# Minibinder design against phenol acid carboxylase

The target was phenol acid carboxylase from leotiomyceta.

Target sequence: MFLSNSPPANPLPRFQTNTPLDSTFDKDIRDTHLIYDYDAQDADGRPEKWRYEMWFFSEDRIVYAIHGGPMSGRVNYQTATYQCIRPGELWQVNWLEETGTVCSLVYDIPRQKISTLISFSRGHWENPGAAHGDKRNPGDLARWRVLARFGKQNERFMLSEQADIVENFKGRGHLEPIKKDALTF

Starting binder sequence: GSRPLEQMLELLEMLAESDDQIERDAIAEVFLYVAKKATDEDIEELRALSPEKYEAQMDYIERMARR

The two are predicted to dock like this:
């Protein structure tokens, strides 16, 4: 169940640190736009690149698009949490998707590499074509939510992959901007 | 494996419980994606399990597929 309609009856235990956003966020992350390629194979086993696109939109939002591979044709924006591992060098970005999929992405600035853990929900992994589209379309959003309802919590597919950043610039590029407080579920 | 049959049955149950038009169409669309992976045996078994129980849901999916 994503975005419960009812808050918990009692507050959850609170971690002391709730790691605050590092002061280097504006320099290292804000408005950064990455195009990155995963090494993969086509249907004949020949090498090909699967292209992904990420825009670090704000302190709590990302905007992304997928251009290659089985998840191709998916455009999204999500609430995300940023964690600074090492200022100027390593940042981690984490988010939950309406498909039930959880992502954690590490941005390695000196090496210009992306390292991603994707915990796919069973429905999303087994039906990647059904995860296409854009949540601004109510039909697409509803379809994504159906994918989250398959199987059990521990029937996930865990993918750990790395990609080379091939473009790194500031601004929206070809992605549609969102409102700062856009709803993400 | 034959996981498509299991997913198709899950979707028929979801459709039977849904009264929202957008959600119903979404369930039907996912059913069509799953069905592309199904074997003839999966389809035959589905029909054997569903003739009286899911008739309305199957009719809905078939009409949606023709749109």
């Amino acid at each position: 169940m994503f975005l419960s309609n009812s808050p918990p009856a009692n507050p959850l235990p609170r971690f002391q640190t709730n790691t605050p956003l590092d002061s280097t966020f504006d320099k290292d992350i804000r408005d950064t736009h990455l195009i990155y390629d995963y090494d993969a194979q086509d249907a004949d086993g020949r090498p090909e690149k699967w292209r992904y696109e990420m825009w670090f939109f704000s302190e709590d939002r990302i905007v992304y698009a997928i251009h290659g591979g089985p998840m191709s044709g998916r455009v999204n924006y999500q609430t995300a949490t940023y964690q600074c591992i090492r200022p100027g060098e390593l940042w981690q970005v984490n988010w939950l998707e309406e498909t039930g999929t959880v992502c954690s992405l590490v941005y390695d600035i000196p090496r210009q590499k992306i390292s991603t853990l994707i915990s796919f929900s069973r429905g999303h992994w087994e039906n990647p074509g059904a995860a296409h589209g854009d949540k601004r379309n109510p039909g697409d959003l509803a379809r994504w939510r159906v994918l989250a309802r398959f199987g059990k919590q521990n029937e996930r597919f865990m993918l750990s992959e790395q990609a080379d950043i091939v473009e790194n610039f500031k601004g929206r590029g070809h992605l549609e901007p969102i409102k700062k407080d856009a709803l993400t579920f | 494996g034959s996981r498509p049959l299991e997913q198709m049955l899950e979707l028929l149950e979801m459709l039977a419980e849904s009264d929202d038009q957008i959600e119903r169409d979404a369930i039907a669309e996912v059913f069509l994606y799953v069905a592309k992976k199904a074997t003839d045996e999966d389809i035959e078994e589905l029909r054997a399990l569903s003739p009286e129980k899911y008739e309305a849901q199957m009719d809905y999916i078939e009409r949606m597929a023709r749109r």

All structures and effects on binding described here were computed by a predictive model, and none was measured.

## Helix 2 and neighboring helix 3

Round 1 tried Glu23Lys, and binding to the target dropped, per the model. In the starting design, which served as the baseline, Glu23 on the binder's helix 2 formed a salt bridge with the target's Arg149. Lysine put a positive charge beside that arginine, probably turning attraction into repulsion. The binder's Glu17 picked up a salt bridge to Arg149 and its Ser2 a hydrogen bond to the target's Glu126, while its Tyr33 lost a hydrogen bond to the target's His132. The mutation was dropped.

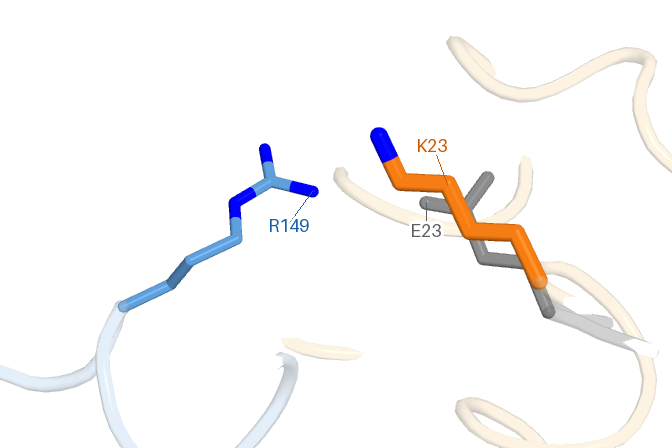
Glu23Lys beside the target's Arg149, with the old side chain in gray, the new one in orange and target residues in blue. In every panel, a dashed line is a polar contact in that particular model; the discussion ignores those that don't recur across predictions.

Round 2 tested Glu44Ala, a neutral change for predicted binding. Position 44, on the binder's helix 3, made no steady contact with the target as either glutamate or alanine, so removing the charge had little to disturb. The baseline stayed as it was.

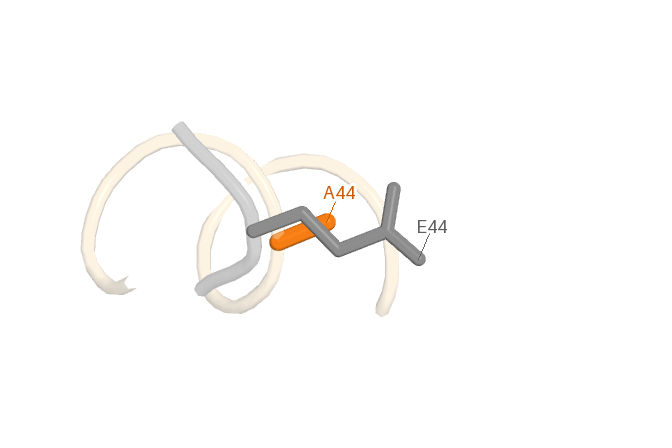
Glu44Ala, with no target residue near enough to be drawn.

Computationally, the binder carrying Ala26Leu in round 3 bound far less favorably than the baseline. Ala26, on helix 2, had rested against the target's Ala142 and Arg143. With leucine, the model could no longer place the binder with confidence. Alanine's single methyl group lets two helices approach closely, and a branched side chain probably did not fit the gap. Alanine was kept.

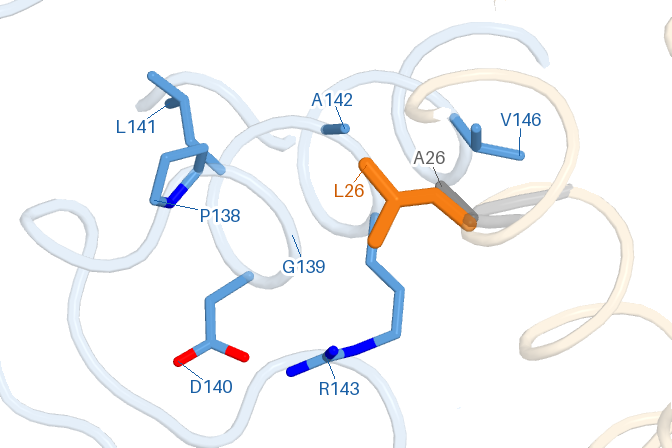
Ala26Leu laid onto the earlier design's pose, near target residues including Gly139, Ala142, Arg143 and Val146.

When Lys37Arg + Asp40Pro was introduced in round 4, the predicted complex was about as tight as before. Lys37, toward the end of the binder's helix 2, had hydrogen-bonded to the target's Asn127 and the backbone of Glu126. Arginine kept both bonds and also lay against Glu126, which gained packing and a salt bridge from the binder's Arg3 as well. Position 40, on helix 3, had no lasting target contact before or after. The added contacts brought no evident benefit, and the pair was not adopted.

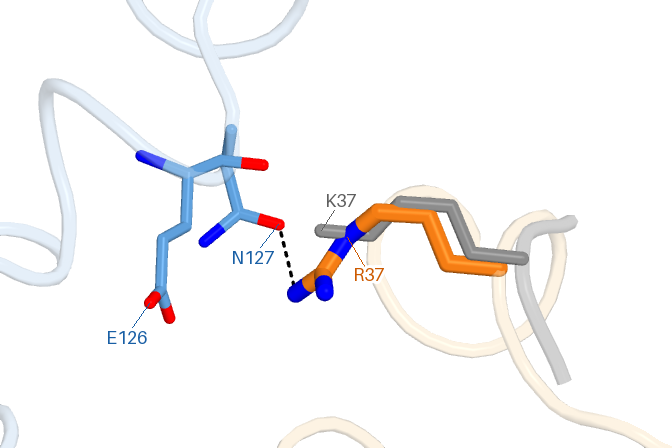
Lys37Arg with the target's Glu126 and Asn127.

In round 5, predicted binding strength for the Ala26Phe variant was far lower than for the baseline. The snug contact with the target's Ala142 and Arg143 gave way to an uncertain binding arrangement. A rigid aromatic ring needs a cavity, and this stretch of target helix apparently offered none. The mutation was discarded.

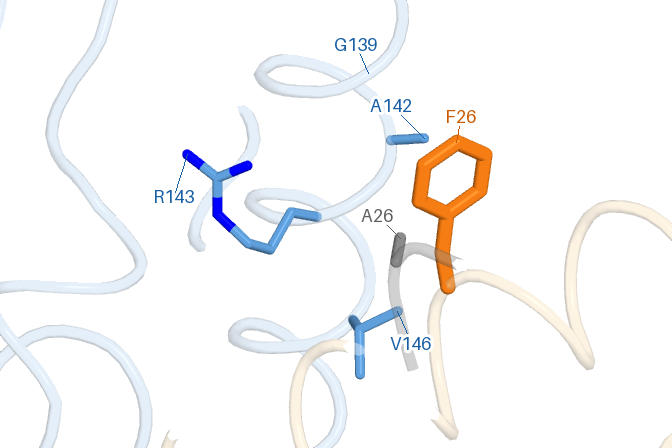
Ala26Phe with the target's Gly139, Ala142, Arg143 and Val146.

With Ile22Asn + Ala26Tyr in round 6, the binder was predicted to grip the target much worse. Ile22, on helix 2, had only grazed the target's Pro138 and Ala142, and the variant had no reliable placement from which to read new contacts. The tyrosine was the likelier cause, given the earlier results at position 26, but the asparagine's share could not be separated. Neither was kept.

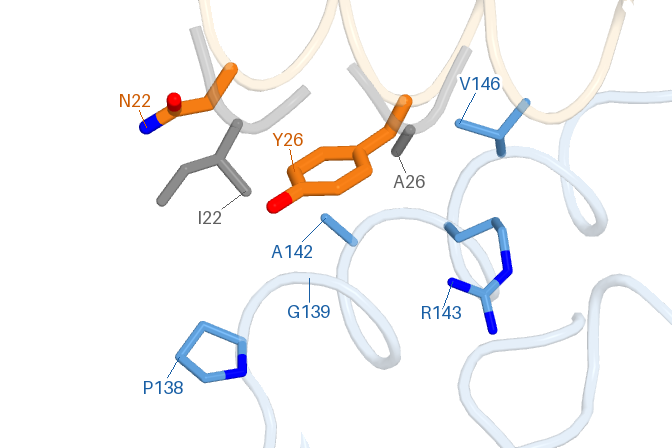
Ile22Asn + Ala26Tyr with the target's Pro138, Gly139, Ala142, Arg143 and Val146.

Round 7 tried Ala26Arg, and modelled binding fell sharply. Again the model found no convincing way to seat the binder. Arginine is flexible but long, and it would have brought a positive charge toward the target's Arg143. Since uncharged replacements had fared similarly, size was the simplest shared explanation. The starting design remained the baseline.

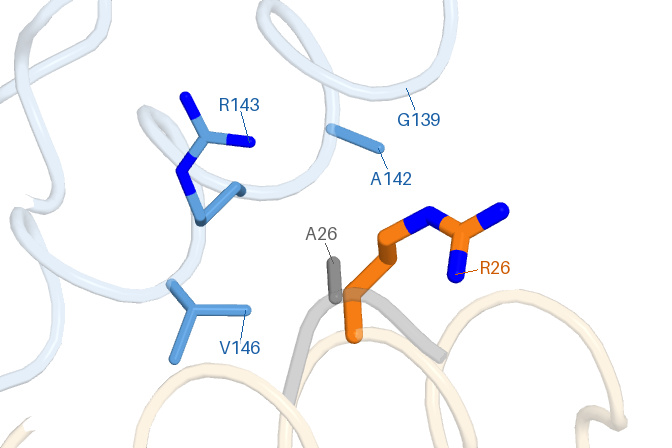
Ala26Arg with the target's Gly139, Ala142, Arg143 and Val146.

## Helices 1 and 2 across the binding face

Round 8 tested Gln7Leu + Ile27Val, a large setback for predicted binding. Gln7, on the binder's helix 1, had hydrogen-bonded to the target's Glu126 and Asn127 while leaning on Phe150. Leucine kept the Phe150 contact but had no polar group to make either bond. On helix 2, valine still touched the target's Val146, as Ile27 had. The binder's Ser2 gained a hydrogen bond to the target's Arg122, and Tyr33 lost its bond to His132. Losing the glutamine's amide plausibly mattered most, although neither mutation was tested alone. Both were dropped.

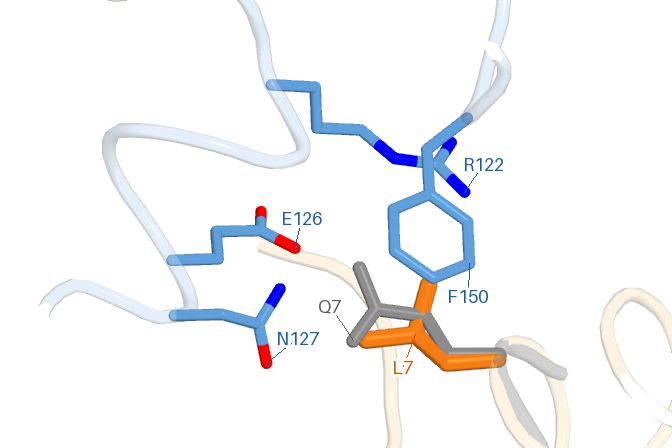
Gln7Leu with the target's Arg122, Glu126, Asn127 and Phe150.

Computationally, the binder carrying Met14Ile + Ile27Val in round 9 bound unfavorably compared with the baseline. Position 14, on helix 1, still met the target's Arg149, and position 27 still met Val146. Ser2 again bonded to the target's Arg122, while Tyr33 traded its His132 bond for packing on Asn127. These contacts did not clearly explain the decline, though two shorter side chains may have filled the interface less well. The pair was set aside.

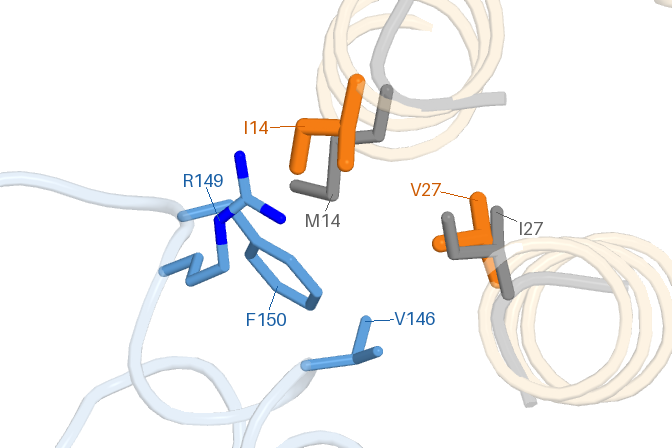
Met14Ile + Ile27Val with the target's Val146, Arg149 and Phe150.

When Ile22Met was introduced in round 10, the modelled complex was essentially no tighter or weaker. Methionine settled against the target's Pro138 and Ala142, which isoleucine had only brushed. The binder's Ser2 gained hydrogen bonds to the target's Arg122 and Glu126, and the Tyr33 bond to His132 disappeared. Position 22 thus had room for a longer side chain, but the extra packing gave no net gain, and isoleucine stayed.

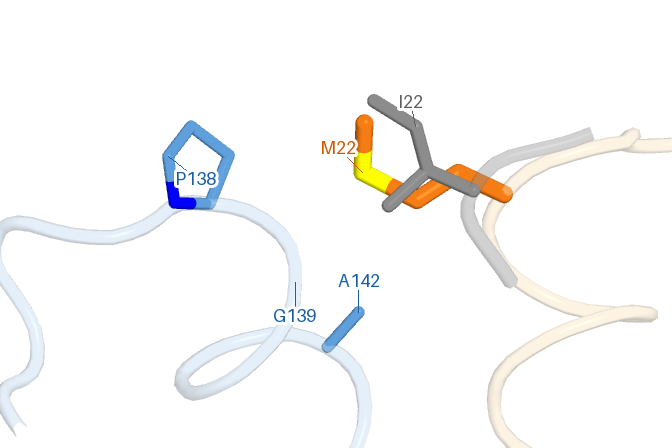
Ile22Met with the target's Pro138, Gly139 and Ala142.

In round 11, predicted binding strength for the Glu23Ile + Tyr33Asp variant was lower than for the baseline. Isoleucine gave up the salt bridge with the target's Arg149 and scarcely reached it. Further along helix 2, Tyr33 had covered the target's Gly129 and Ala130 and bonded to His132, whereas the short aspartate held no steady contact. The binder's Val30 also lost touch with the target's Leu147, while Ser2 gained a bond to Glu126. Either mutation could have caused the decline, and neither was retained.

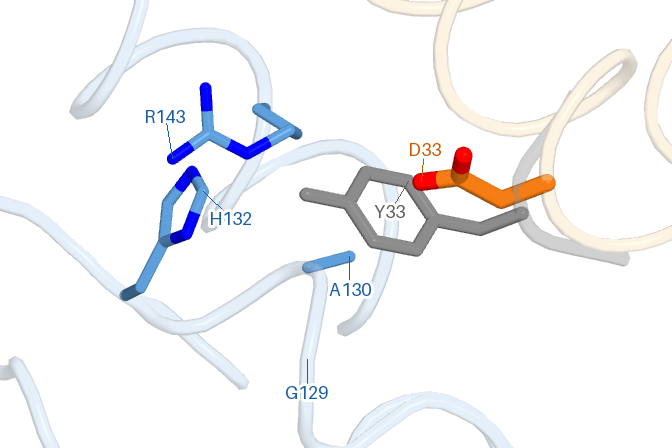
Tyr33Asp with the target's Gly129, Ala130, His132 and Arg143.

With Glu6Lys + Ala26Trp in round 12, the binder was expected to hold the target far more weakly. Glu6, on helix 1, had formed a salt bridge with the target's Arg122, which lysine could not replace. Tryptophan put the largest side chain in alanine's tight spot. No dependable bound structure emerged, as with every earlier enlargement at position 26, so the round said little about position 6. The baseline was unchanged.

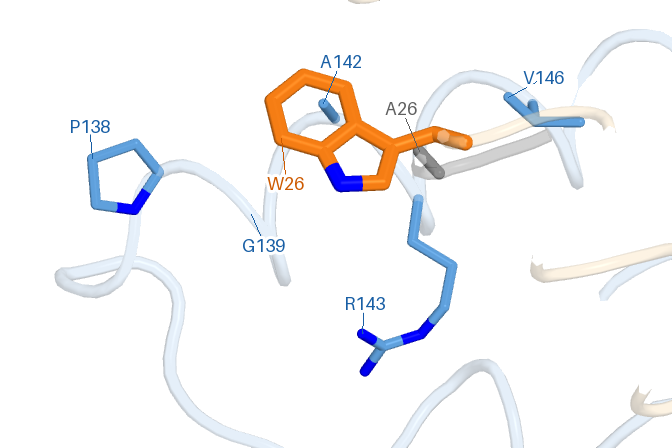
Ala26Trp with the target's Pro138, Gly139, Ala142, Arg143 and Val146.

## The N-terminal region and the length of helix 2

Round 13 tried Leu11Ala + Lys37Arg, and binding rose, per the model. On helix 1, alanine still touched the target's Phe150, as Leu11 had. Arg37 kept the hydrogen bonds to the target's Asn127 and Glu126 backbone and added packing against Glu126, while the binder's Arg3 formed a salt bridge with that glutamate. Similar contacts had appeared in round 4 without a gain, hinting that the smaller residue at position 11 helped, perhaps by easing the fit around Phe150. That mutation was never isolated, however. The pair became the new baseline.

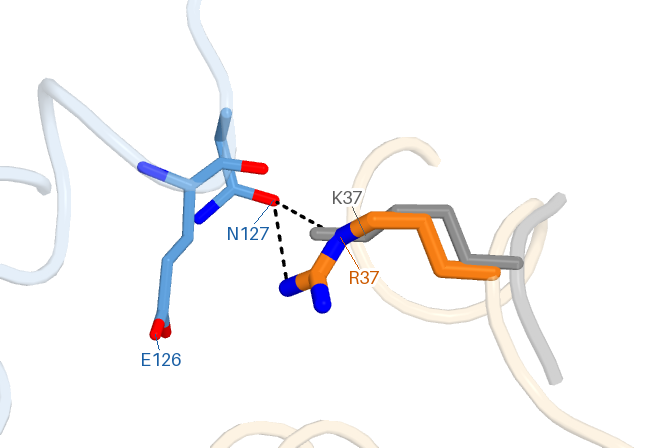
Lys37Arg with the target's Glu126 and Asn127.

Round 14 tested Gly1Met + Val34Pro, an improvement in predicted binding. Position 1, at the binder's N-terminus, made no steady target contact in either form, and position 34, on helix 2, only skimmed the target's Asn127 before and after. Tyr33 gained packing on Asn127 and a hydrogen bond to the backbone of the target's Gly129, while Val30 lost its Leu147 contact and Arg37 its packing on Glu126. Proline often bends a helix and may have repositioned the neighboring tyrosine, but the contacts did not settle the cause. Both mutations were carried forward.

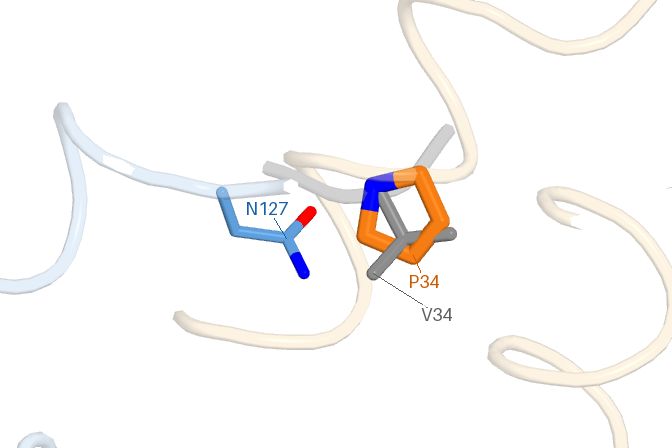
Val34Pro beside the target's Asn127.

Computationally, the binder carrying Ala26Gly + Glu29Leu in round 15 bound much less favorably than the baseline. Glycine made only glancing contact with the target's Ala142, Arg143 and Val146. One turn along helix 2, leucine still lay against Arg143 but lost the salt bridge that Glu29 had made with it. The lost packing, the lost charge pair and glycine's tendency to loosen helices could all have contributed. The pair was rejected.

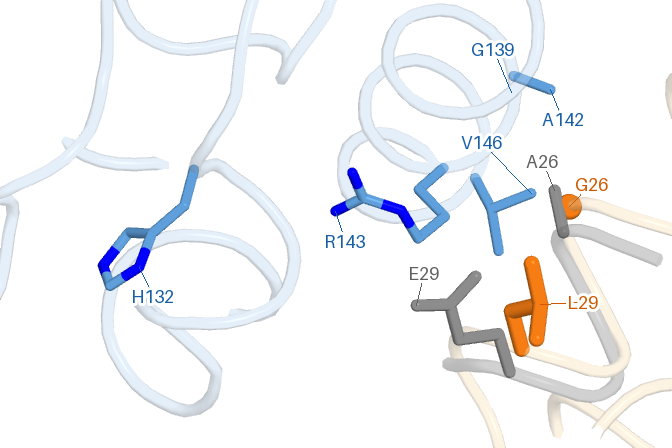
Ala26Gly + Glu29Leu with the target's His132, Gly139, Ala142, Arg143 and Val146.

When Arg3His was introduced in round 16, the predicted complex was tighter. Arg3, early in the binder's helix 1, had held a positive charge close to the target's Arg122. Histidine, shorter and mostly uncharged at neutral pH, nestled against Arg122 and Glu126 and hydrogen-bonded to Glu126. The binder's Met14 also gained contact with the target's Val146. Relieving repulsion while supplying a polar partner for the glutamate probably explained the gain. His3 joined the baseline.

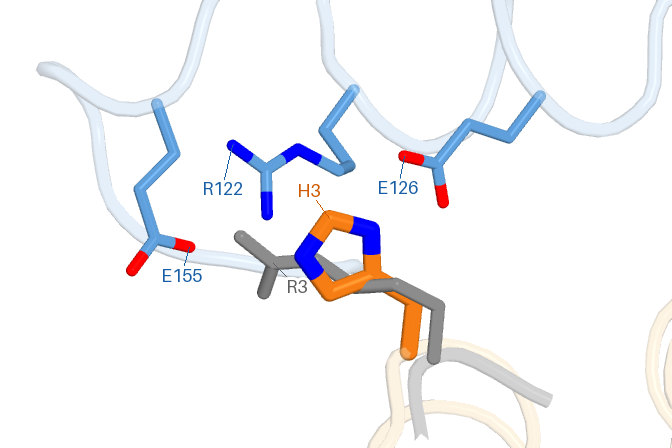
Arg3His with the target's Arg122, Glu126 and Glu155.

In round 17, predicted binding strength for the Tyr33Gln variant was far below that of the baseline. The tyrosine had spread across the target's Asn127, Gly129 and Ala130, and glutamine reached only Asn127. Glycine and alanine leave a flat patch that a ring can cover, which may explain why both glutamine here and aspartate in round 11 lost those contacts. Tyrosine was kept.

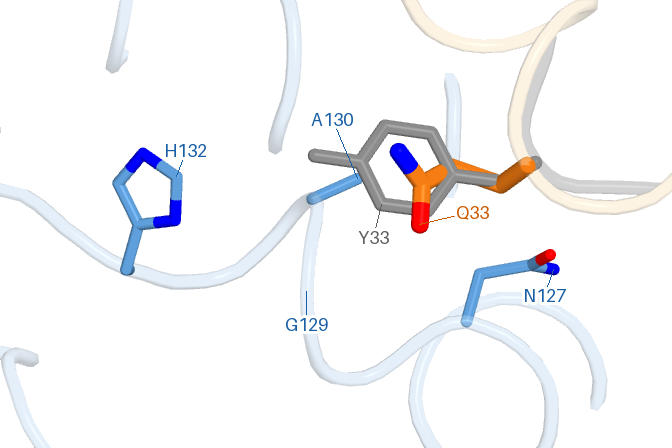
Tyr33Gln with the target's Asn127, Gly129, Ala130 and His132.

## The resulting complex

The best design was the baseline set in round 16, carrying Gly1Met + Arg3His + Leu11Ala + Val34Pro + Lys37Arg. It was predicted to bind far better than the starting design, and its interface was modelled with confidence.

Final binder sequence: MSHPLEQMLEALEMLAESDDQIERDAIAEVFLYPAKRATDEDIEELRALSPEKYEAQMDYIERMARR

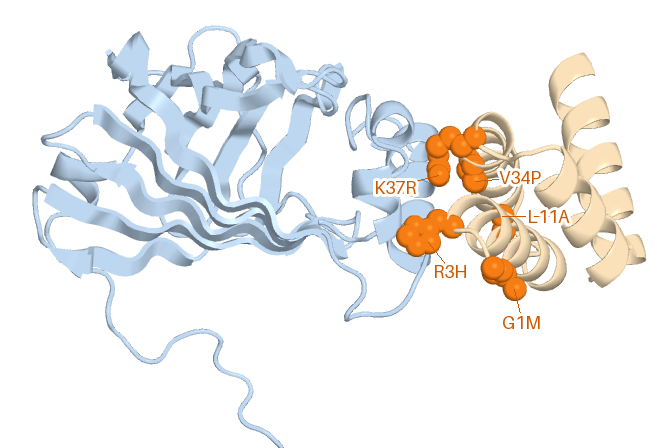
The whole final complex, with the target in pale blue, the binder in pale orange and side chains that differ from the start as orange spheres.

## What the predictions favored against this target

On the binder's helix 2, the predictions favored alanine at position 26, against the target's Ala142 and Arg143. They also favored glutamates at 23 and 29, paired with the target's Arg149 and Arg143, though the test of Glu29 included a second mutation. Position 33 suited an aromatic ring over the target's Asn127, Gly129 and Ala130. Val30, never varied, supplied hydrophobic packing on the target's Arg143, Val146 and Phe150, and Arg37 hydrogen-bonded to Asn127.

On helix 1, the favored design offered polar partners to the target's Glu126 and Asn127 through His3 and Gln7, and laid Glu10 and Met14 against the target's Phe150. Glu6 ended up near the like charge of the target's Glu155, without its original salt bridge, so its value remained unclear. Met1, Ala11, Pro34 and Arg37 arrived in pairs and could not be credited individually.

The changes to avoid, by these predictions, were anything larger than alanine at position 26, a positive charge at 3 or 23 beside the target's arginines, and a smaller polar residue at 33. Paired mutations also argued, less firmly, against glycine at 26, leucine at 7 or 29, and shorter side chains at 14 and 27.